Biochemist: The target is a DUF2283 domain-containing protein: MKLKEETVIPKLIVVYDDGYAIHTTTFQDTSIDTALDGETVENGERIAFYMLNEDMTMTLLWRNGEMVG

The starting nanobody is: QVQLQESGGGLVQPGGSLRLSCAASGLIFNDYVLGWFRQAPGKEREFVAMIILSIDSTDYADSVKGRFTISRDNGKNTVYLQMDSLKPEDTAVYYCAALDLSRPTPLGPEDLDSWGQGTQVTVSS

Structure prediction before any mutation:
Amino acid sequence: MKLKEETVIPKLIVVYDDGYAIHTTTFQDTSIDTALDGETVENGERIAFYMLNEDMTMTLLWRNGEMVG
Amino acid sequence: QVQLQESGGGLVQPGGSLRLSCAASGLIFNDYVLGWFRQAPGKEREFVAMIILSIDSTDYADSVKGRFTISRDNGKNTVYLQMDSLKPEDTAVYYCAALDLSRPTPLGPEDLDSWGQGTQVTVSS
């Protein structure tokens, strides 16, 4: 599957490191672009983005600055 | 790791209703996705419904939209599947499943780690 950072993902899971621990958060109808530039996870280092699929599996989309393809 | 136990299955006539319950033996945090799957004899397991606790969002398979409703009761660590307008094609073993999003896997996809043993739903006249 070939996705772009601007592609809107129905259920986007964001993994980030706030300097103390690794956390996850979930956004609806959000692109990786928006999650990278937004204030949703202030000062947290984004580590990975996943799409939550309709069958409850997860697909890795982005890791350490690069789209996974 | 949460342990899951389904209940509420049974025999019902077409057009009838059943309510399935999924009781969790451990703590369920807002980082969980909880869902229902089903498997008929000789067929592959298929997704039915899920609830994403962190954003209180629900999704359904097209085949059950408008007839099934997933909900939760955090006070009892229980997830429900209300099944209305049941049809013979809904006949299956129904499984509850959990996905713990608090365990990130940056090197690979996360899969479902917790399943119940299933409860039989039979819809026949």
């Amino acid at each position: 599957m070939k996705l772009k950072e601007e592609t809107v993902i129905p259920k986007l899971i964001v993994v980030y490191d706030d300097g103390y621990a690794i956390h996850t958060t979930t956004f609806q109808d959000t692109s990786i672009d928006t999650a990278l530039d937004g204030e949703t996870v202030e000062n947290g280092e984004r580590i990975a983005f996943y799409m939550l699929n309709e069958d409850m599996t997860m697909t890795l989309l982005w890791r350490n600055g690069e789209m996974v393809g | 790791q949460v342990q899951l136990q389904e209940s509420g299955g049974g025999l019902v006539q077409p057009g009838g209703s059943l309510r399935l319950s999924c009781a969790a033996s451990g703590l369920i945090f807002n980082d969980y996705v909880l869902g229902w799957f089903r498997q008929a004899p000789g067929k592959e397991r298929e997704f039915v419904a899920m609830i994403i606790l962190s954003i209180d969002s629900t999704d359904y398979a097209d085949s059950v939209k408008g007839r099934f409703t997933i909900s939760r009761d955090n006070g009892k660590n229980t997830v429900y599947l209300q099944m209305d307008s049941l049809k013979p094609e809904d006949t299956a073993v129904y499984y509850c499943a959990a996905l713990d999003l608090s365990r990130p896997t940056p090197l690979g996809p996360e899969d479902l780690d917790s399943w119940g043993q299933g409860t039989q739903v039979t819809v026949s006249s």

Structural biologist: All structures and binding outcomes here are predicted by computation, not measured.

Biochemist: Imagine a binder differing from this one only by M50F/A97W. How would its affinity compare?

Structural biologist: Predicted affinity is lower, so the start remains the working design. Binder M50 rests against target L52 and M56, while A97 grazes M56. The variant cannot be placed reliably; two aromatic rings may crowd that methionine.

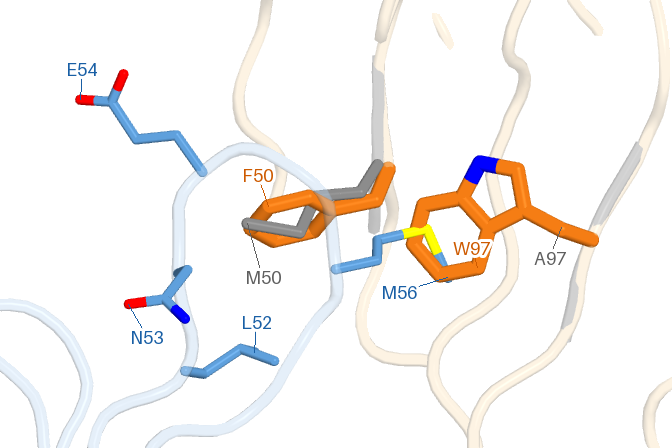
M50F/A97W overlaid on the earlier pose near target L52 and M56, with old side chains gray, new ones orange and target residues blue. The close-ups each come from a single predicted structure, whose polar contacts are dashed; the text counts only contacts that most of the models share.

Biochemist: Rate S54Y/E110W: helps, hurts, or neutral?

Structural biologist: It hurts predicted binding. Binder S54 and E110 only brush target T26 and T57, respectively. Large rings may not fit these margins, but no dependable pose emerges to show why.

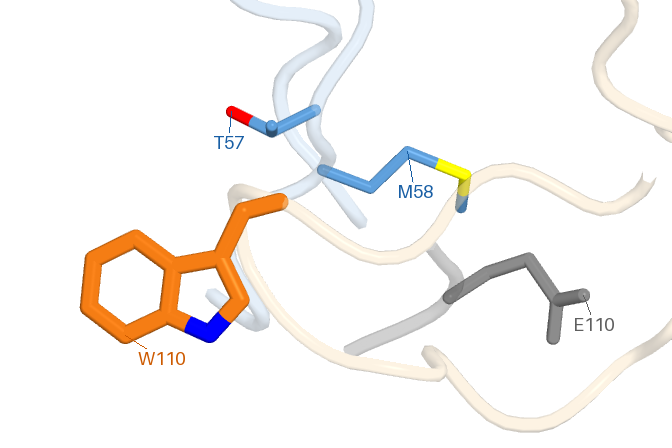
E110W overlaid on the earlier pose beside target T57 and M58.

Biochemist: Is binding lower or higher after L34S/S102G?

Structural biologist: Lower, as modelled, with no convincing pose. Binder L34 hardly meets target M56, and S102 hardly meets target T24, so contacts explain little. Serine might weaken the nanobody's core, and glycine might loosen CDR3.

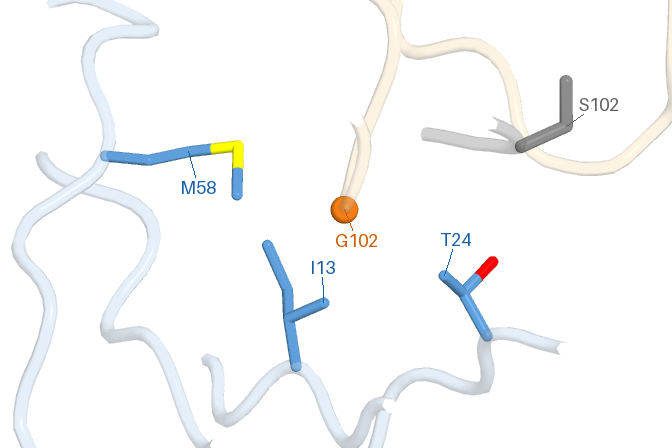
S102G overlaid on the earlier pose near target I13, T24 and M58.

Biochemist: True or false: P104V/P106E/E110D costs some binding.

Structural biologist: False; predicted binding improves greatly, and this becomes the working design. In CDR3, P104 lies against target V15 and T24, whereas V104 meets Y50 and M58, good nonpolar partners for valine. Binder E106 packs against target I47, replacing proline's glancing contacts. D110 has no stable partner, and binder L112 leaves target M56. Removing two prolines may let the loop resettle, though no replacement can be credited alone.

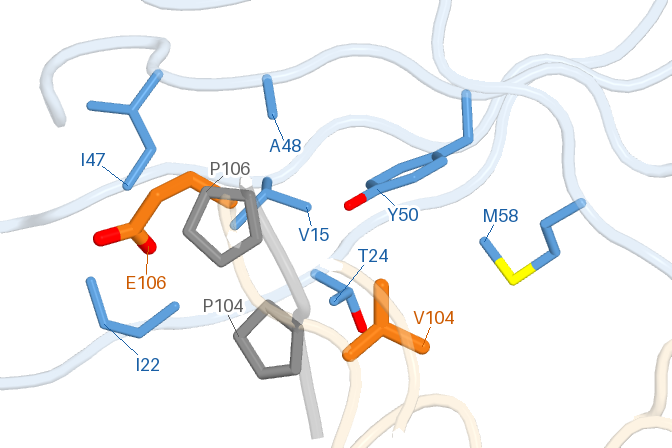
P104V/P106E among target V15, T24, I47, Y50 and M58.

Biochemist: Does G108E/D113Y compromise binding relative to the working design?

Structural biologist: No, it is a predicted improvement and carries forward. Binder D113 has no lasting contact, but Y113 hydrogen-bonds to the target's M56 backbone. Position 108 loses its backbone hydrogen bond to target Y50, while V104 gains one. Binder F47 adds packing against target M56, and I55 against target K11, although S57 loses its bond to that lysine.

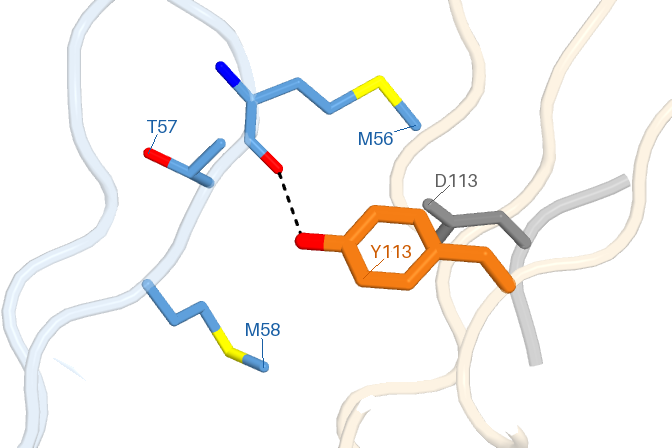
D113Y beside target M56, T57 and M58.

Biochemist: Suppose the only further replacements are T105S/Y113L. How does affinity compare?

Structural biologist: It is predicted to fall. Binder S105 lacks threonine's methyl group and loses most of the contact with target V15. L113 does not keep tyrosine's hydrogen bond to target M56, and the bond from binder V104 to target Y50 also disappears.

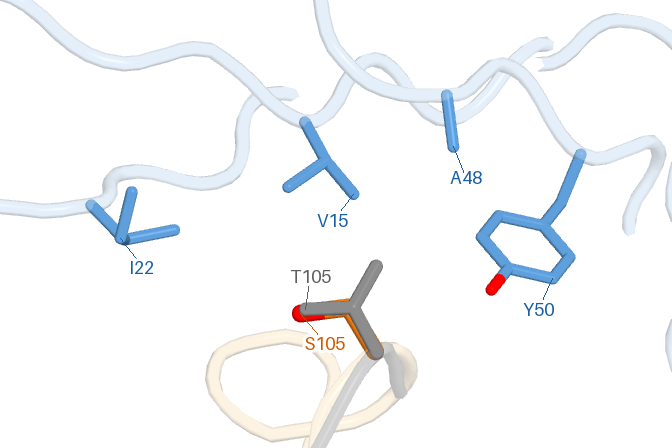
T105S near target V15, I22 and Y50.

Biochemist: Does L34I/G35A/A97D help, hurt, or do neither?

Structural biologist: It hurts predicted binding badly, leaving no reliable pose. All three original binder residues lightly touch target M56. Added bulk or a buried charge there could be costly, as could disturbing the nanobody's fold.

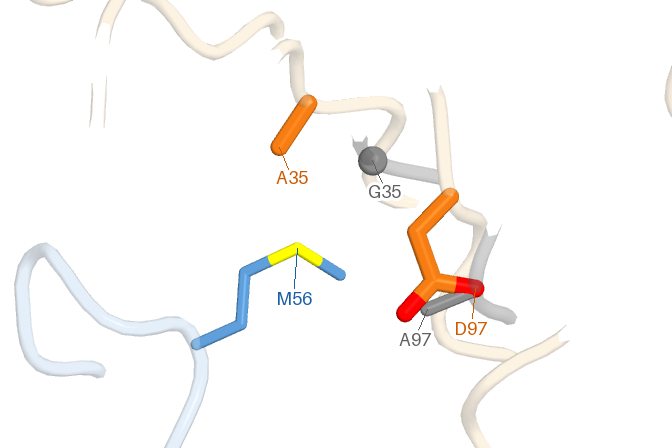
G35A/A97D around target M56.

Biochemist: Is binding lower or higher with I55E/L101S/Y113M?

Structural biologist: Far lower in the prediction. Binder I55 covers target K11, T26 and Q28, L101 sits against target I13, and Y113 bonds to target M56. The variant's placement is uncertain, but making two aliphatic residues polar plausibly strips packing from the target's strands.

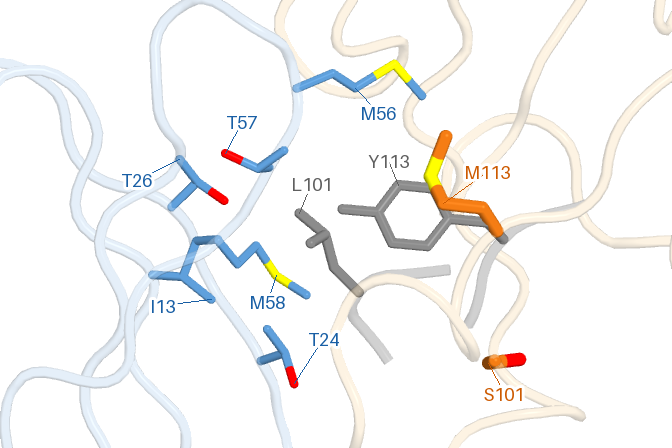
L101S/Y113M overlaid on the earlier pose near target I13, T24 and M56.

Biochemist: True or false: I52W/V104K sacrifices binding.

Structural biologist: True; the predicted loss is large, and no credible pose remains. Binder I52 contacts target K11 and L52, where tryptophan may be too big. Lysine at 104 brings a charge to where valine meets target Y50 and M58. Either could be responsible.

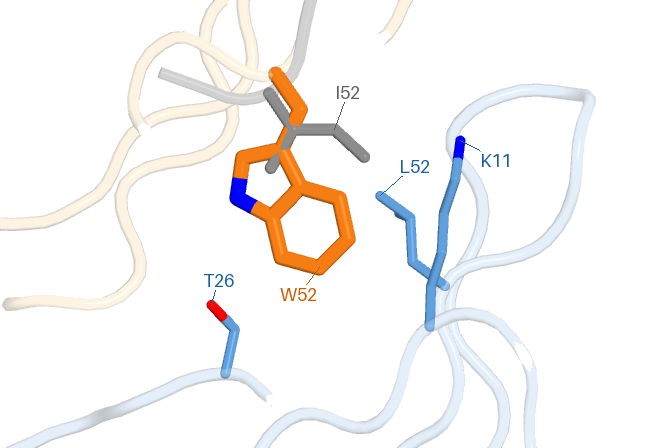
I52W beside target K11, T26 and L52.

Biochemist: Does M50Q/Y113F compromise binding?

Structural biologist: Yes, as computed. Binder M50 packs against target L52, E54 and M56. Q50 keeps only the M56 packing, adding hydrogen bonds to the target's N53 and M56 backbones. F113 still touches M56 but has no hydroxyl to bond with it. Binder D59 also approaches the like-charged target E54, and I55 leaves target T26. The new bonds apparently cannot repay these costs.

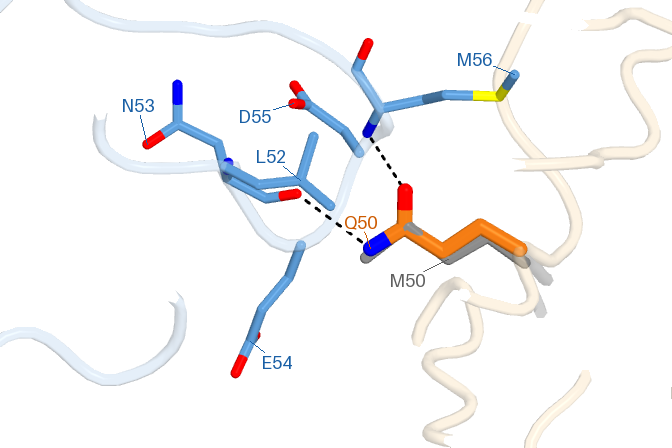
M50Q beside target L52, N53, E54 and M56.

Biochemist: Picture the working design with D31N/I52T. How does its affinity compare?

Structural biologist: Expected affinity is higher, and both replacements are kept. In CDR1, D31 only skims target T24, whereas N31 hydrogen-bonds to its backbone; an amide can donate hydrogen bonds as well as accept them. The smaller T52 gives up most of isoleucine's packing against target K11 and L52. The new bond may outweigh that, but the effects are not separated.

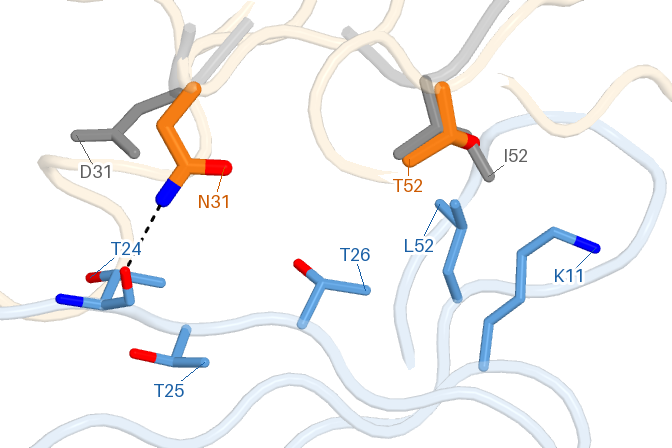
D31N/I52T near target K11, T24 and L52.

Biochemist: How do you rate G35S/S57G/L101F?

Structural biologist: Very harmful to predicted binding, with no trustworthy pose. Binder G35 and S57 make only faint contacts, while L101 packs against target I13 and bonds through its backbone to target T24. Phenylalanine may fit poorly there, or S35 may crowd target M56.

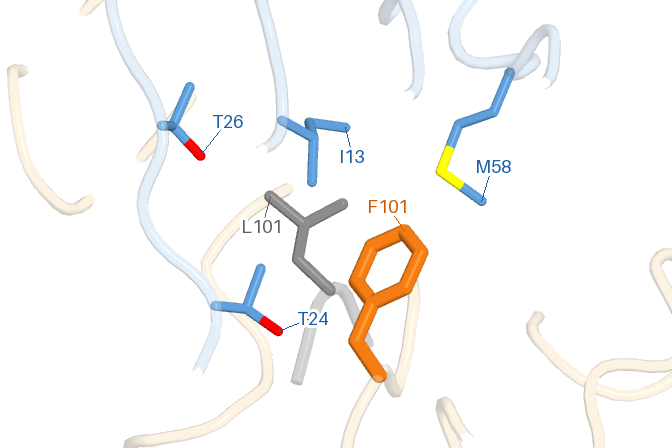
L101F overlaid on the earlier pose near target I13, T24 and M58.

Biochemist: Does binding go down or up after A98F/L101I/V104I?

Structural biologist: It is predicted to go down. Binder F98, like alanine, scarcely reaches target M56. The isoleucines preserve packing against target I13, Y50 and M58, but the backbone hydrogen bonds from 101 to target T24 and from 104 to target Y50 vanish. Staying hydrophobic seems insufficient if the loop's backbone loses its partners.

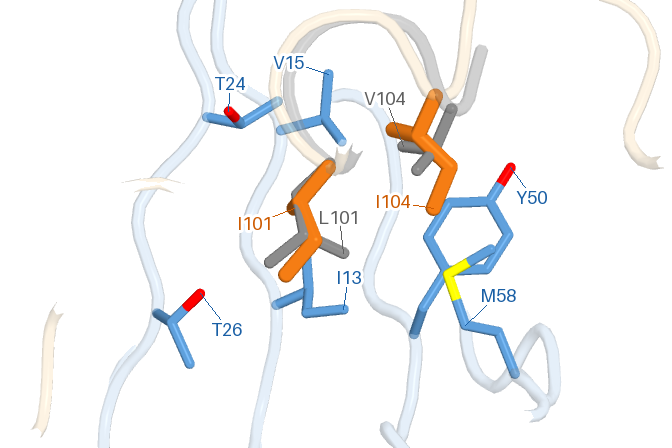
L101I/V104I among target I13, T24, Y50 and M58.

Biochemist: True or false: D59Q/Y113G costs binding.

Structural biologist: True, in the prediction. The salt bridge from binder D59 to target K11 becomes a hydrogen bond from neutral glutamine, which also leans on target E54. G113 loses hold of target M56, and binder V104 no longer bonds to target Y50.

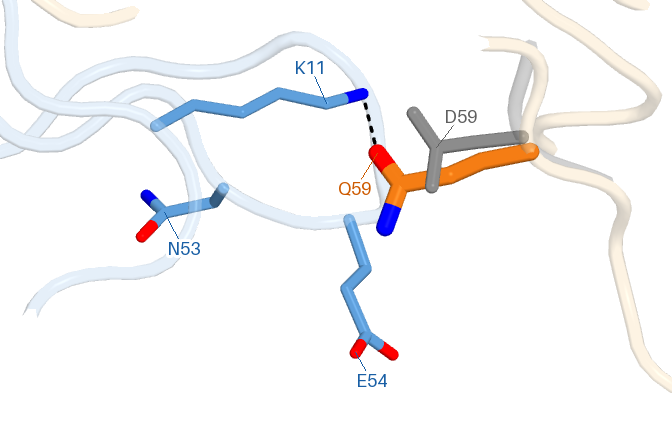
D59Q beside target K11, N53 and E54.

Biochemist: Does P109V/Y113K compromise the working design?

Structural biologist: Yes, predicted binding weakens. Neither residue at binder position 109 contacts the target consistently, and K113 keeps the hydrogen bond to target M56 while adding packing. Those contacts don't explain the decline, but the bond from binder V104 to target Y50 is again missing, which may contribute.

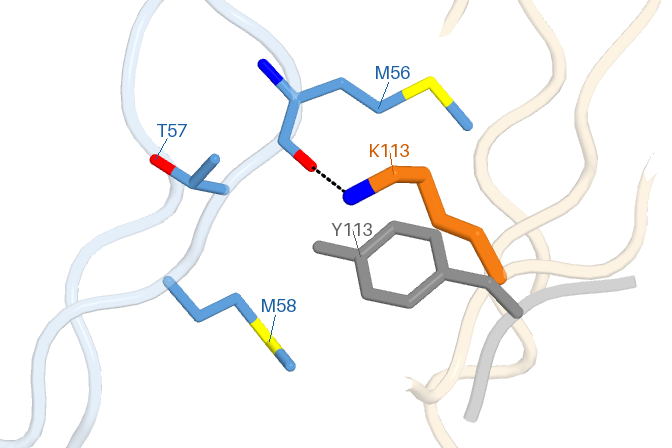
Y113K beside target M56, T57 and M58.

Biochemist: Imagine a version with I55N/A97M. How would its affinity compare?

Structural biologist: Much lower, as modelled. Binder I55 spans target K11, T26 and Q28, whereas N55 merely brushes the latter two. M97 packs against target M56 more than alanine does, binder M50 reaches target K11, and S57 gains hydrogen bonds to target K11 and Q28. However, the binder's D59 salt bridge and V104 backbone bond both go, and the new contacts seem poor substitutes.

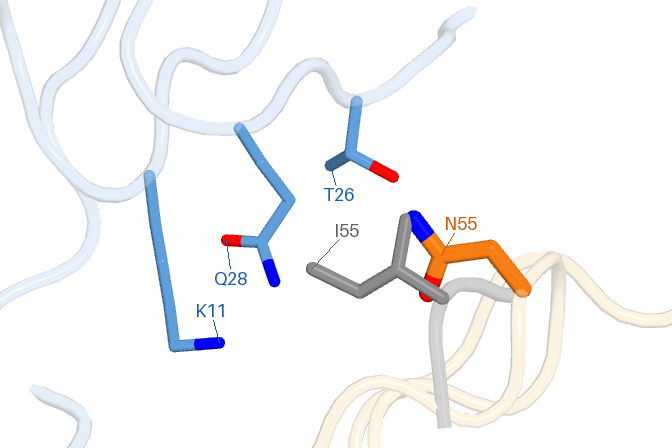
I55N beside target K11, T26 and Q28.

Biochemist: Which design is best overall?

Structural biologist: The one carrying D31N/I52T/P104V/P106E/G108E/E110D/D113Y, predicted to bind far better than the start, with moderate confidence in its interface: QVQLQESGGGLVQPGGSLRLSCAASGLIFNNYVLGWFRQAPGKEREFVAMITLSIDSTDYADSVKGRFTISRDNGKNTVYLQMDSLKPEDTAVYYCAALDLSRVTELEPDDLYSWGQGTQVTVSS

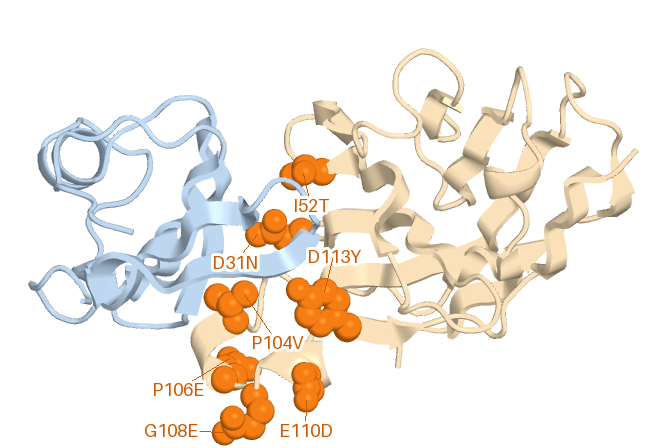
The final complex, with the target pale blue, the binder pale orange and side chains that differ from the start as orange spheres.

Biochemist: What does this target want from a binder?

Structural biologist: The predictions favor a hydrophobic cradle for target L52, M56 and M58, built from binder V33, F37, F47, M50 and L99. Along the target's strands they favor aliphatic side chains at binder I55, L101 and V104, with T105 against target V15 and Y50.

The preferred polar links are binder D59's salt bridge to target K11, hydrogen bonds from N31 and Y113 to the target's backbone, and backbone bonds from L101 and V104 to target T24 and Y50. The Y50 bond disappears in several weaker designs.

Because the replacements come in groups, individual rules are tentative. Still, the predictions argue against polar residues at binder 55 and 101, charge at 104, large rings at 50, 52 and 101, replacing Y113, and enlarging G35 or A97 beside target M56.